The target is a yeast cell wall synthesis Kre9/Knh1-like N-terminal domain-containing protein from the fungal family Omphalotaceae. Its site spans strands and adjoining loops that mix acidic and hydrophobic residues, and the binder is a nanobody (VHH).

Target sequence: MYLPSILATLALGASLVASLTLDTPAGNLVAGGSFDIDWQSRANDPTAFTLFLLDANNLPFGLEADFGEVQTSSGSVTVTLPDDLQTKSYVLRAVNSSNVDFVYASSAAFTITAA

Starting nanobody: EVQLVESGGGVVQPGGSLRLSCAASGFTFSTSTAYWYRQAAGIERELIASIAYNGKTYYVDSVKGRFTISRDNSENTMYLQMNSLRAEDTGLYYCAAAPKRGTYWRIAYWGQGTLVTVSS

Folding the sequences together gives this model.
């Protein structure tokens, strides 16, 4: 039995794409407040990554906060938002800590309200 | 008073080299992440390199292999060594710093910029 095209497609897909996903924050996020960033991971995901908060409408120069490197196995981290954020749309990104242009995951856009 | 002061800009021919410095004062540099941005005429300011508090470096593809960012925490100074310069590297070079604020780093300080001109 000989199925080379199916096996090659599955192998390439699995080897080229990280499956890490970031949960999009919900609820009433306010500048200066705290919230949990949650993610879902699989065995082949990177062991660590850096979390960024970005202005959803000003990429790539819209970095609003760097929450630092987290361990993928933790599944969650509690962060405090900068207290001077403006009311607008933001995204979270999980990036390679040594190459921040390499994005493992991005949340959908969400609102943070100014304090 | 917080200050970031760039120096080392100037006029250089294509293929030449230049070394920029950014001297920091008025905040804790050793726990900060530091950045070099550049702005060409008519273009948005762009990040080109960063060096984290822990020494991890990042470069955009257009400068990787040609530029080297480094820091000397004992002198509160960051550097950008620019080799193999091209006309497209012409612009105003800014240093920026993100002090640690609890659980995050966020750019809070900018220098005034130093001009680099690459022309034959």
């Amino acid at each position: 039995m000989y199925l080379p095209s199916i096996l090659a497609t599955l192998a390439l897909g699995a080897s080229l794409v990280a499956s890490l996903t970031l949960d999009t924050p919900a609820g009433n996020l306010v500048a200066g407040g705290s919230f949990d960033i949650d993610w879902q991971s699989r065995a082949n995901d990177p062991t660590a990554f850096t979390l960024f908060l970005l202005d959803a409408n000003n990429l790539p120069f819209g970095l609003e906060a760097d929450f630092g490197e987290v361990q993928t196995s933790s599944g969650s981290v509690t962060v405090t938002l900068p207290d001077d954020l403006q009311t607008k749309s933001y995204v979270l990104r999980a990036v390679n800590s040594s190459n921040v242009d390499f994005v493992y995951a991005s949340s959908a856009a969400f609102t943070i309200t100014a304090a | 008073e917080v200050q970031l002061v760039e120096s080392g800009g100037g006029v250089v021919q294509p293929g030449g080299s230049l070394r920029l410095s950014c001297a920091a004062s008025g905040f804790t540099f050793s726990t900060s992440t530091a950045y070099w941005y550049r702005q060409a005429a008519g273009i948005e300011r762009e990040l080109i390199a960063s060096i984290a508090y822990n020494g991890k470096t990042y470069y955009v593809d257009s400068v990787k292999g040609r530029f080297t960012i480094s820091r000397d925490n004992s002198e509160n100074t960051m550097y950008l060594q620019m080799n193999s310069l091209r006309a497209e590297d012409t612009g105003l070079y800014y240093c920026a710093a993100a002090p640690k604020r609890g659980t995050y780093w966020r750019i809070a300080y900018w220098g005034q910029g130093t001009l680099v001109t690459v022309s034959s």

All structures and effects on binding come from computational prediction, not measurement. Numbering is sequential along each chain and follows no antibody scheme. Mutations are in the binder, and each variant is compared with its parent, the best design so far.

Variant Y58->E + Y104->V + R106->N gives a large loss of predicted affinity. In the parent, binder Y58 hydrogen-bonds to target D101, binder Y104 rests against target F67, T80 and P82, and binder R106 forms salt bridges with target E64 and D84. The variant has no reliable pose, but added negative charge, a lost cation and smaller side chains plausibly suit these partners poorly.

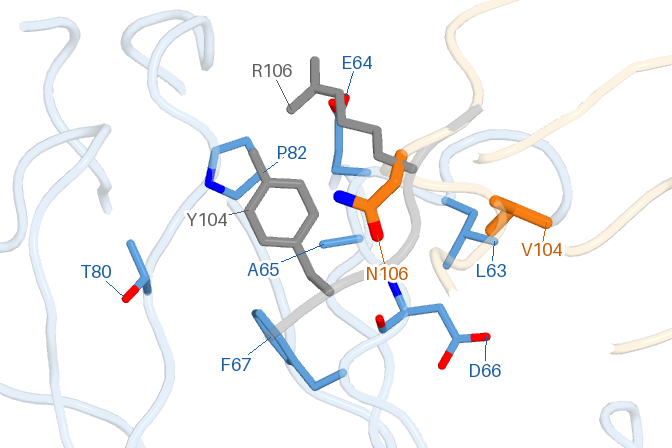
Y104->V and R106->N are overlaid on the parent's pose near target E64, F67 and P82, with old side chains gray, new ones orange and target residues blue. In every panel, a dashed line is a polar contact in that particular model; the text goes by what most predictions agree on, which may be fewer bonds.

The T57->L + Y104->R + W105->N variant's modelled affinity falls sharply. Binder T57 only grazes target S98 in the parent, whereas binder W105 pairs backbones with target D66 and lies against target G68. The new complex is uncertain, though removing two aromatic side chains from CDR3 may cost packing.

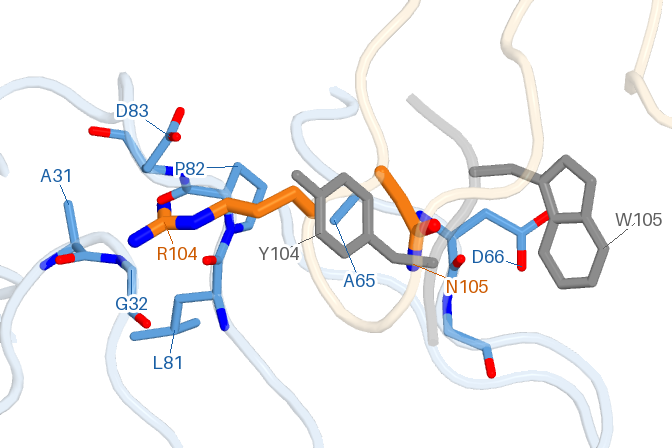
Y104->R and W105->N are overlaid on the parent's pose near target D66, F67 and P82.

For W105->H + R106->Y, predicted affinity is far down, and the binder cannot be placed with confidence. Tyrosine cannot reproduce arginine's salt bridges to target E64 and D84, and histidine offers less surface than tryptophan. Either change could be responsible.

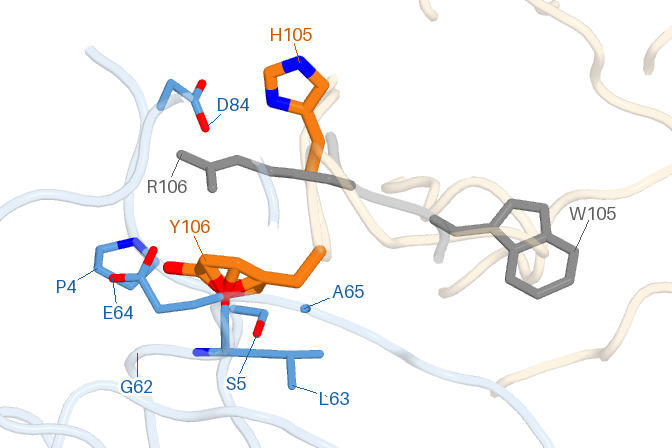
R106->Y and W105->H are shown with target L63, E64 and D84.

Variant T57->S + T103->E + Y104->V brings a large predicted loss in affinity. The parent's T103 hydrogen-bonds to the backbone of target T80. A longer, charged glutamate might disturb that bond, and valine might fall short of target F67 and P82, but no dependable pose confirms this.

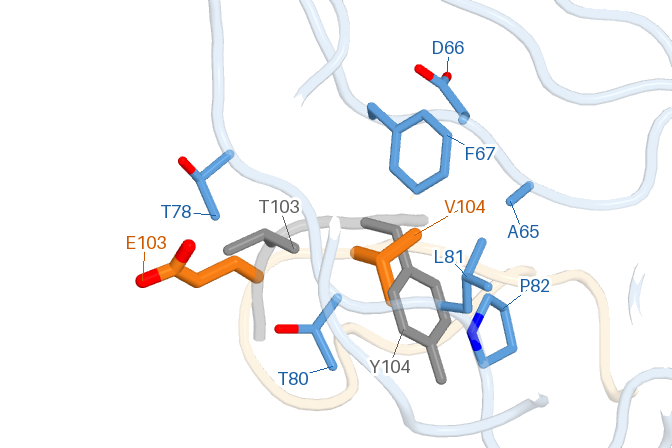
Y104->V and T103->E are shown with target F67, T80 and P82.

The K56->N + Y104->L variant's computed affinity decreases greatly. Asparagine cannot keep the salt bridge from binder K56 to target E69, and leucine retains hydrophobicity without the ring that met target F67 and P82. Its geometry is unresolved, and this variant alone cannot separate the two effects.

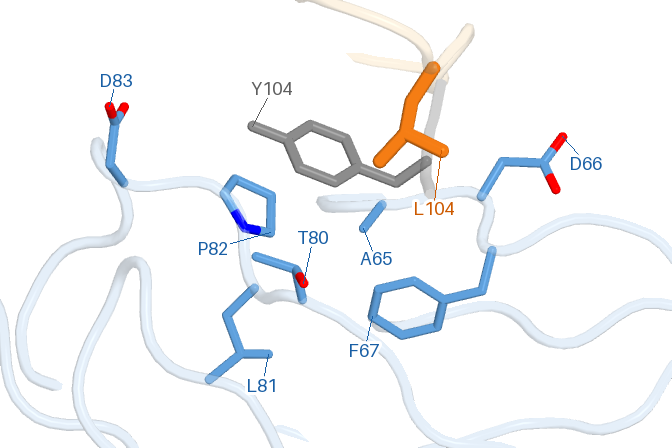
Y104->L is shown with target F67, T80 and P82.

With T103->I + Y104->F, expected affinity is far lower, and no convincing complex forms in the model. Both parent residues contact target T80. The replacements preserve branching and aromaticity, respectively, but each loses a hydroxyl, suggesting that polarity or precise fit matters here.

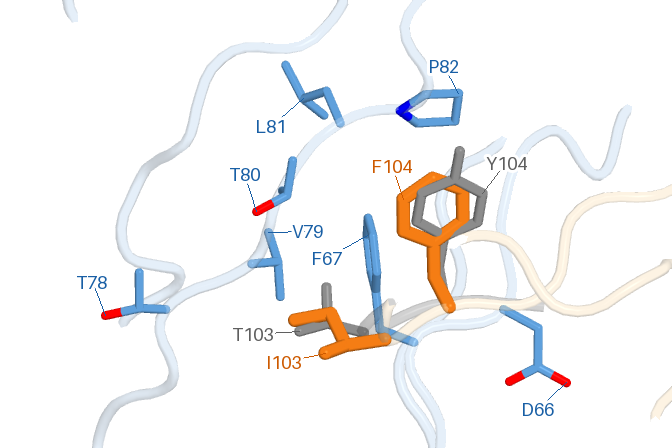
Y104->F and T103->I are shown with target F67, V79, T80 and P82.

Variant T103->S + Y104->R + W105->Y shows a heavy loss of modelled affinity. All three parent residues lie along the target strands carrying D66 and T80. The new contacts are unknown, but a flexible, charged arginine seems a poor substitute for a ring against target F67 and P82.

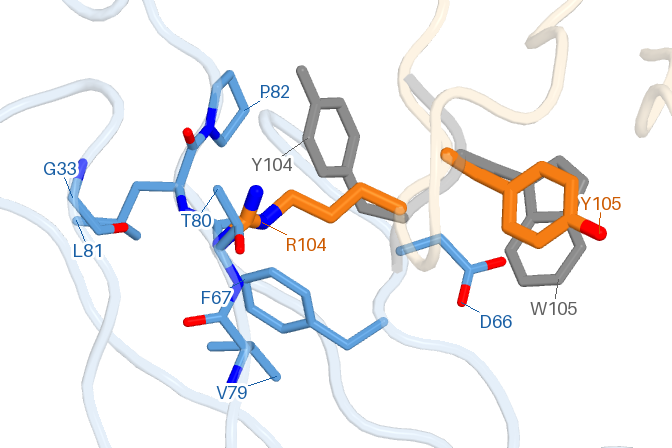
Y104->R and W105->Y are overlaid on the parent's pose near target D66, F67 and T80.

The K56->G + Y104->R + W105->Y variant's predicted affinity drops steeply, again without a trustworthy pose. It gives up the lysine paired with target E69 and alters both CDR3 aromatics that meet target F67 and G68. Retaining binder T103 is not enough to offset this combination.

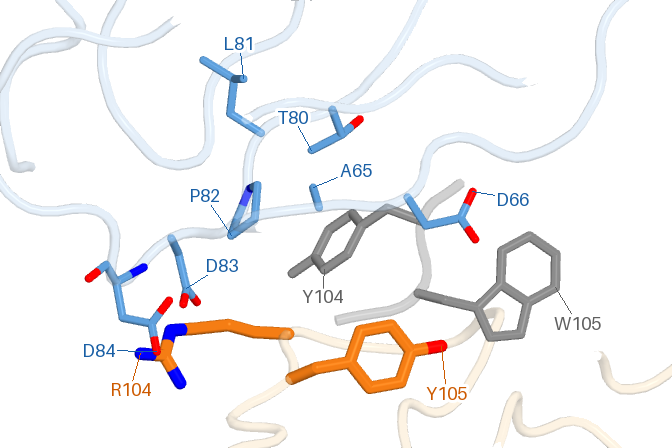
Y104->R and W105->Y are overlaid on the parent's pose near target D66, T80 and P82.

For T33->S + A34->M + K56->N, predicted affinity is up by a wide margin. Binder position 56 trades its salt bridge with target E69 for a hydrogen bond to the backbone of target S97, a role that suits a short amide. Binder Y58 also stops packing against target N99. Neither CDR1 position contacts the target steadily before or after, so any contribution from them is presumably indirect. No single mutation can take the credit, and all three pass into the new parent.

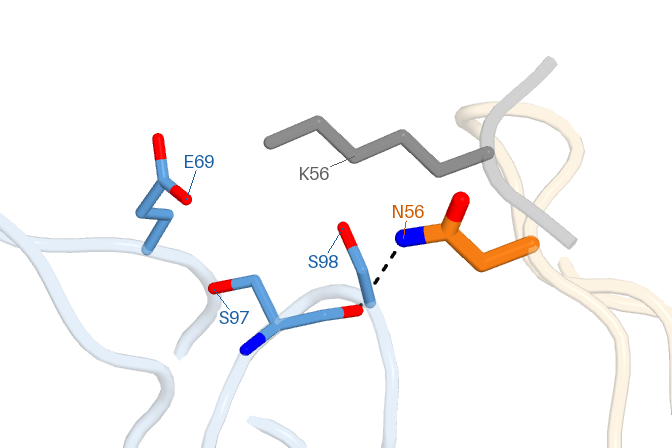
K56->N is shown with target E69, S97 and S98.

Variant K100->R + T103->S + W105->Y gives a large loss of computed affinity and cannot be reliably positioned. Binder K100 has no steady partner in the parent, while binder T103 meets target V79 and T80, and binder W105 meets target D66 and G68. Trimming those two side chains may loosen the fit, even though the substitutions are conservative.

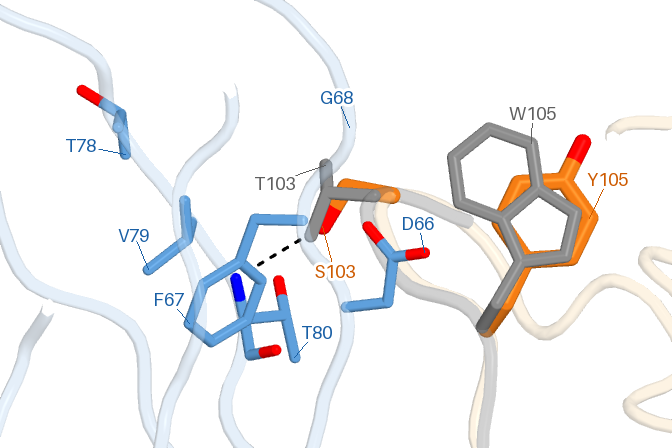
T103->S and W105->Y are shown with target D66, G68, V79 and T80.

The T103->S + Y104->R + R106->S variant's expected affinity decreases sharply. Serine at binder position 106 lacks the reach and charge to bridge target E64 and D84. The pose is uncertain, but an arginine two positions earlier, in place of the packing tyrosine, apparently does not compensate.

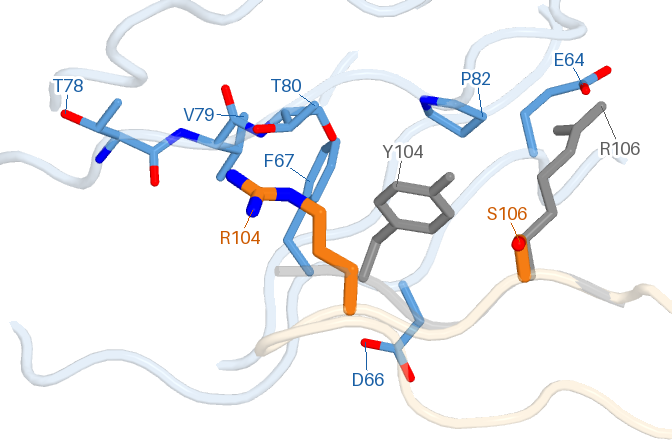
Y104->R and R106->S are overlaid on the parent's pose near target E64, F67 and P82.

With Y35->D + T103->H + R106->K, modelled affinity is far down, and the interface is ill defined. The parent's Y35 only brushes target L63. Histidine may crowd target V79 and T80, while lysine keeps the charge but lacks the branched guanidinium group that engaged both target E64 and D84.

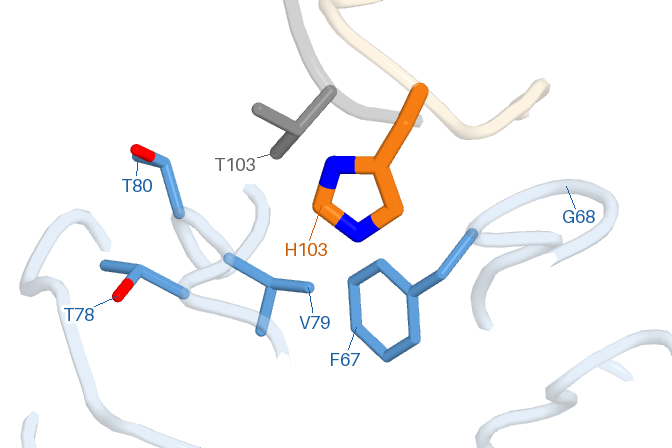
T103->H is overlaid on the parent's pose near target T78, V79 and T80.

Variant A52->F + Y58->W gives a large gain in predicted affinity. Binder A52 had no steady contact, whereas the phenylalanine reaches the target's own F52 and V100. Binder W58 keeps the tyrosine's packing against target F61 and V100 and hydrogen-bonds to target D101. The larger side chains probably cover this hydrophobic patch better, although their contributions are not separated. Binder T103 loses its packing with target V79, as does binder W105 with target G68. Both mutations are carried forward.

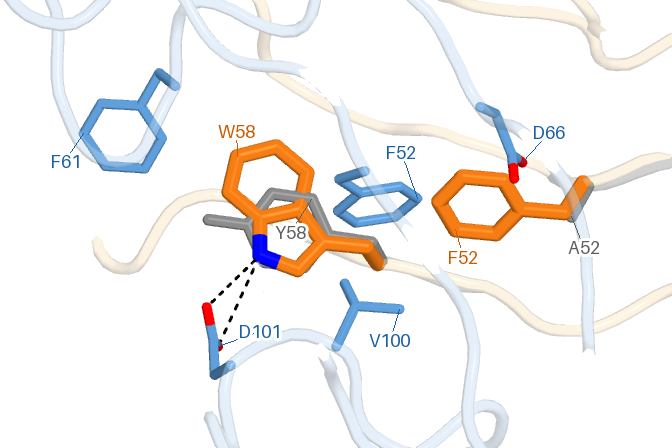
Y58->W and A52->F are shown with target F52, F61, V100 and D101.

The F52->L + W58->Y + T103->S variant's computed affinity falls greatly. Binder L52 no longer packs against target F52 and only skims target D66 and V100. Binder Y58 rests on target V100 and D101 but loses target F61 and the hydrogen bond. Binder S103 lacks the bond to target T80 despite keeping a hydroxyl. New packing between binder Y35 and target L63 appears insufficient to make up for the smaller side chains.

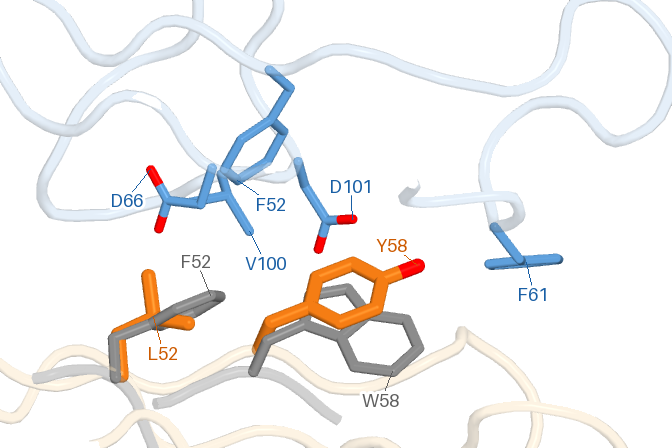
W58->Y and F52->L are shown with target F52, F61, V100 and D101.

For N56->Y + Y104->L, predicted affinity is much lower. Binder Y56 lies against target S97 and S98 without asparagine's hydrogen bond. Binder L104 still meets target F67 and P82 but not target T80, which also loses its bond to binder T103. Binder V60 gains contact with target F61, yet the lost hydrogen bonds may outweigh the added packing.

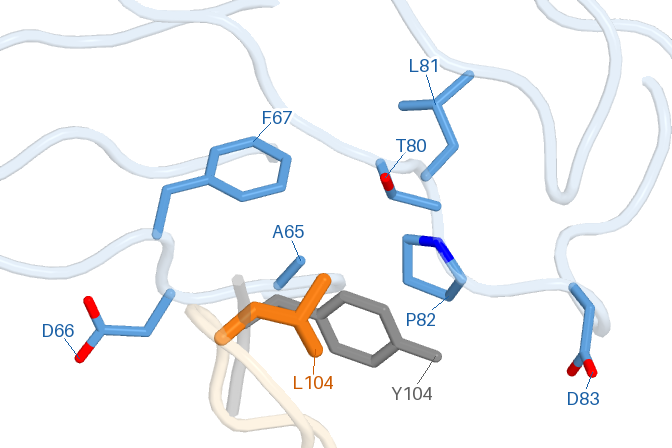
Y104->L is shown with target F67, T80 and P82.

Variant Y53->N + T103->Y + R106->K brings a large loss of expected affinity. In the parent, these binder residues hydrogen-bond to the target backbone at E69, T80 and E64, respectively. Changing their size and shape could disrupt all three bonds, though the modelled complex is too uncertain to tell.

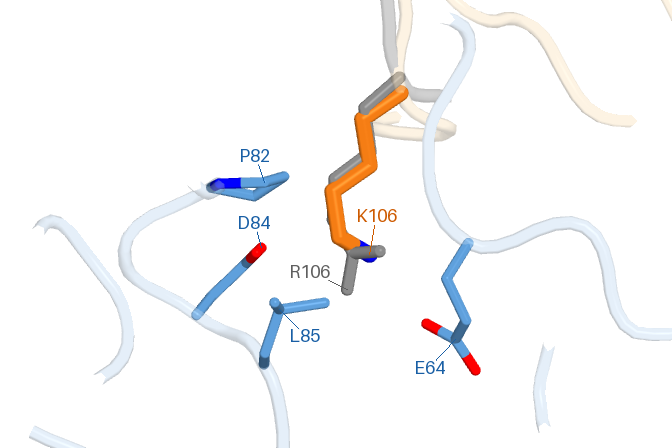
R106->K is shown with target E64, P82 and D84.

The best design overall carries T33->S + A34->M + A52->F + K56->N + Y58->W. It has a confidently modelled interface and is predicted to bind far better than the starting nanobody.

Final nanobody: EVQLVESGGGVVQPGGSLRLSCAASGFTFSTSSMYWYRQAAGIERELIASIFYNGNTWYVDSVKGRFTISRDNSENTMYLQMNSLRAEDTGLYYCAAAPKRGTYWRIAYWGQGTLVTVSS

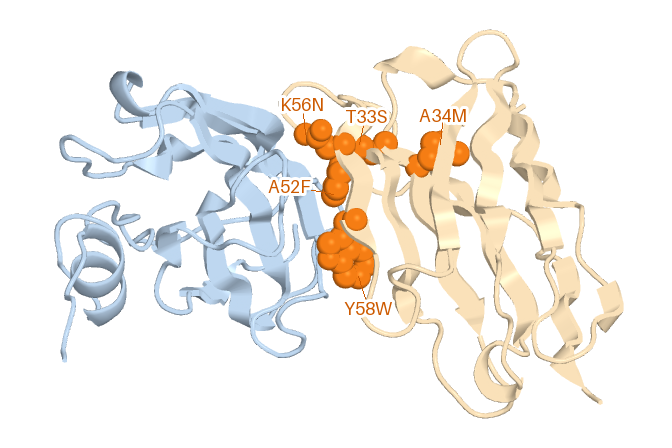
The final complex is shown with the target pale blue, the binder pale orange and side chains that differ from the start as orange spheres.

Against this target, the predictions favor a binder that engages through both CDR2 and CDR3. In CDR2, they favor large aromatics at positions 52 and 58 over target F52, F61 and V100, with binder Y53 and N56 hydrogen-bonding to the target backbone at E69 and S97. Target D101 takes a hydrogen bond from binder W58 and a salt bridge from the binder's framework K64, whereas a salt bridge to target E69 appears dispensable. Binder S33 and M34 accompany this interface without steady contacts of their own.

In CDR3, the predictions favor threonine at 103 for the backbone of target T80, tyrosine at 104 against target F67 and P82, tryptophan at 105 along target D66, and arginine at 106 for target E64 and D84. Every variant that alters this stretch fares far worse, although each carries several mutations, so no position is tested alone. The changes to avoid are therefore substitutions in this stretch, even conservative ones, and, more tentatively, smaller side chains over the hydrophobic patch or extra packing gained at the cost of hydrogen bonds to the target backbone.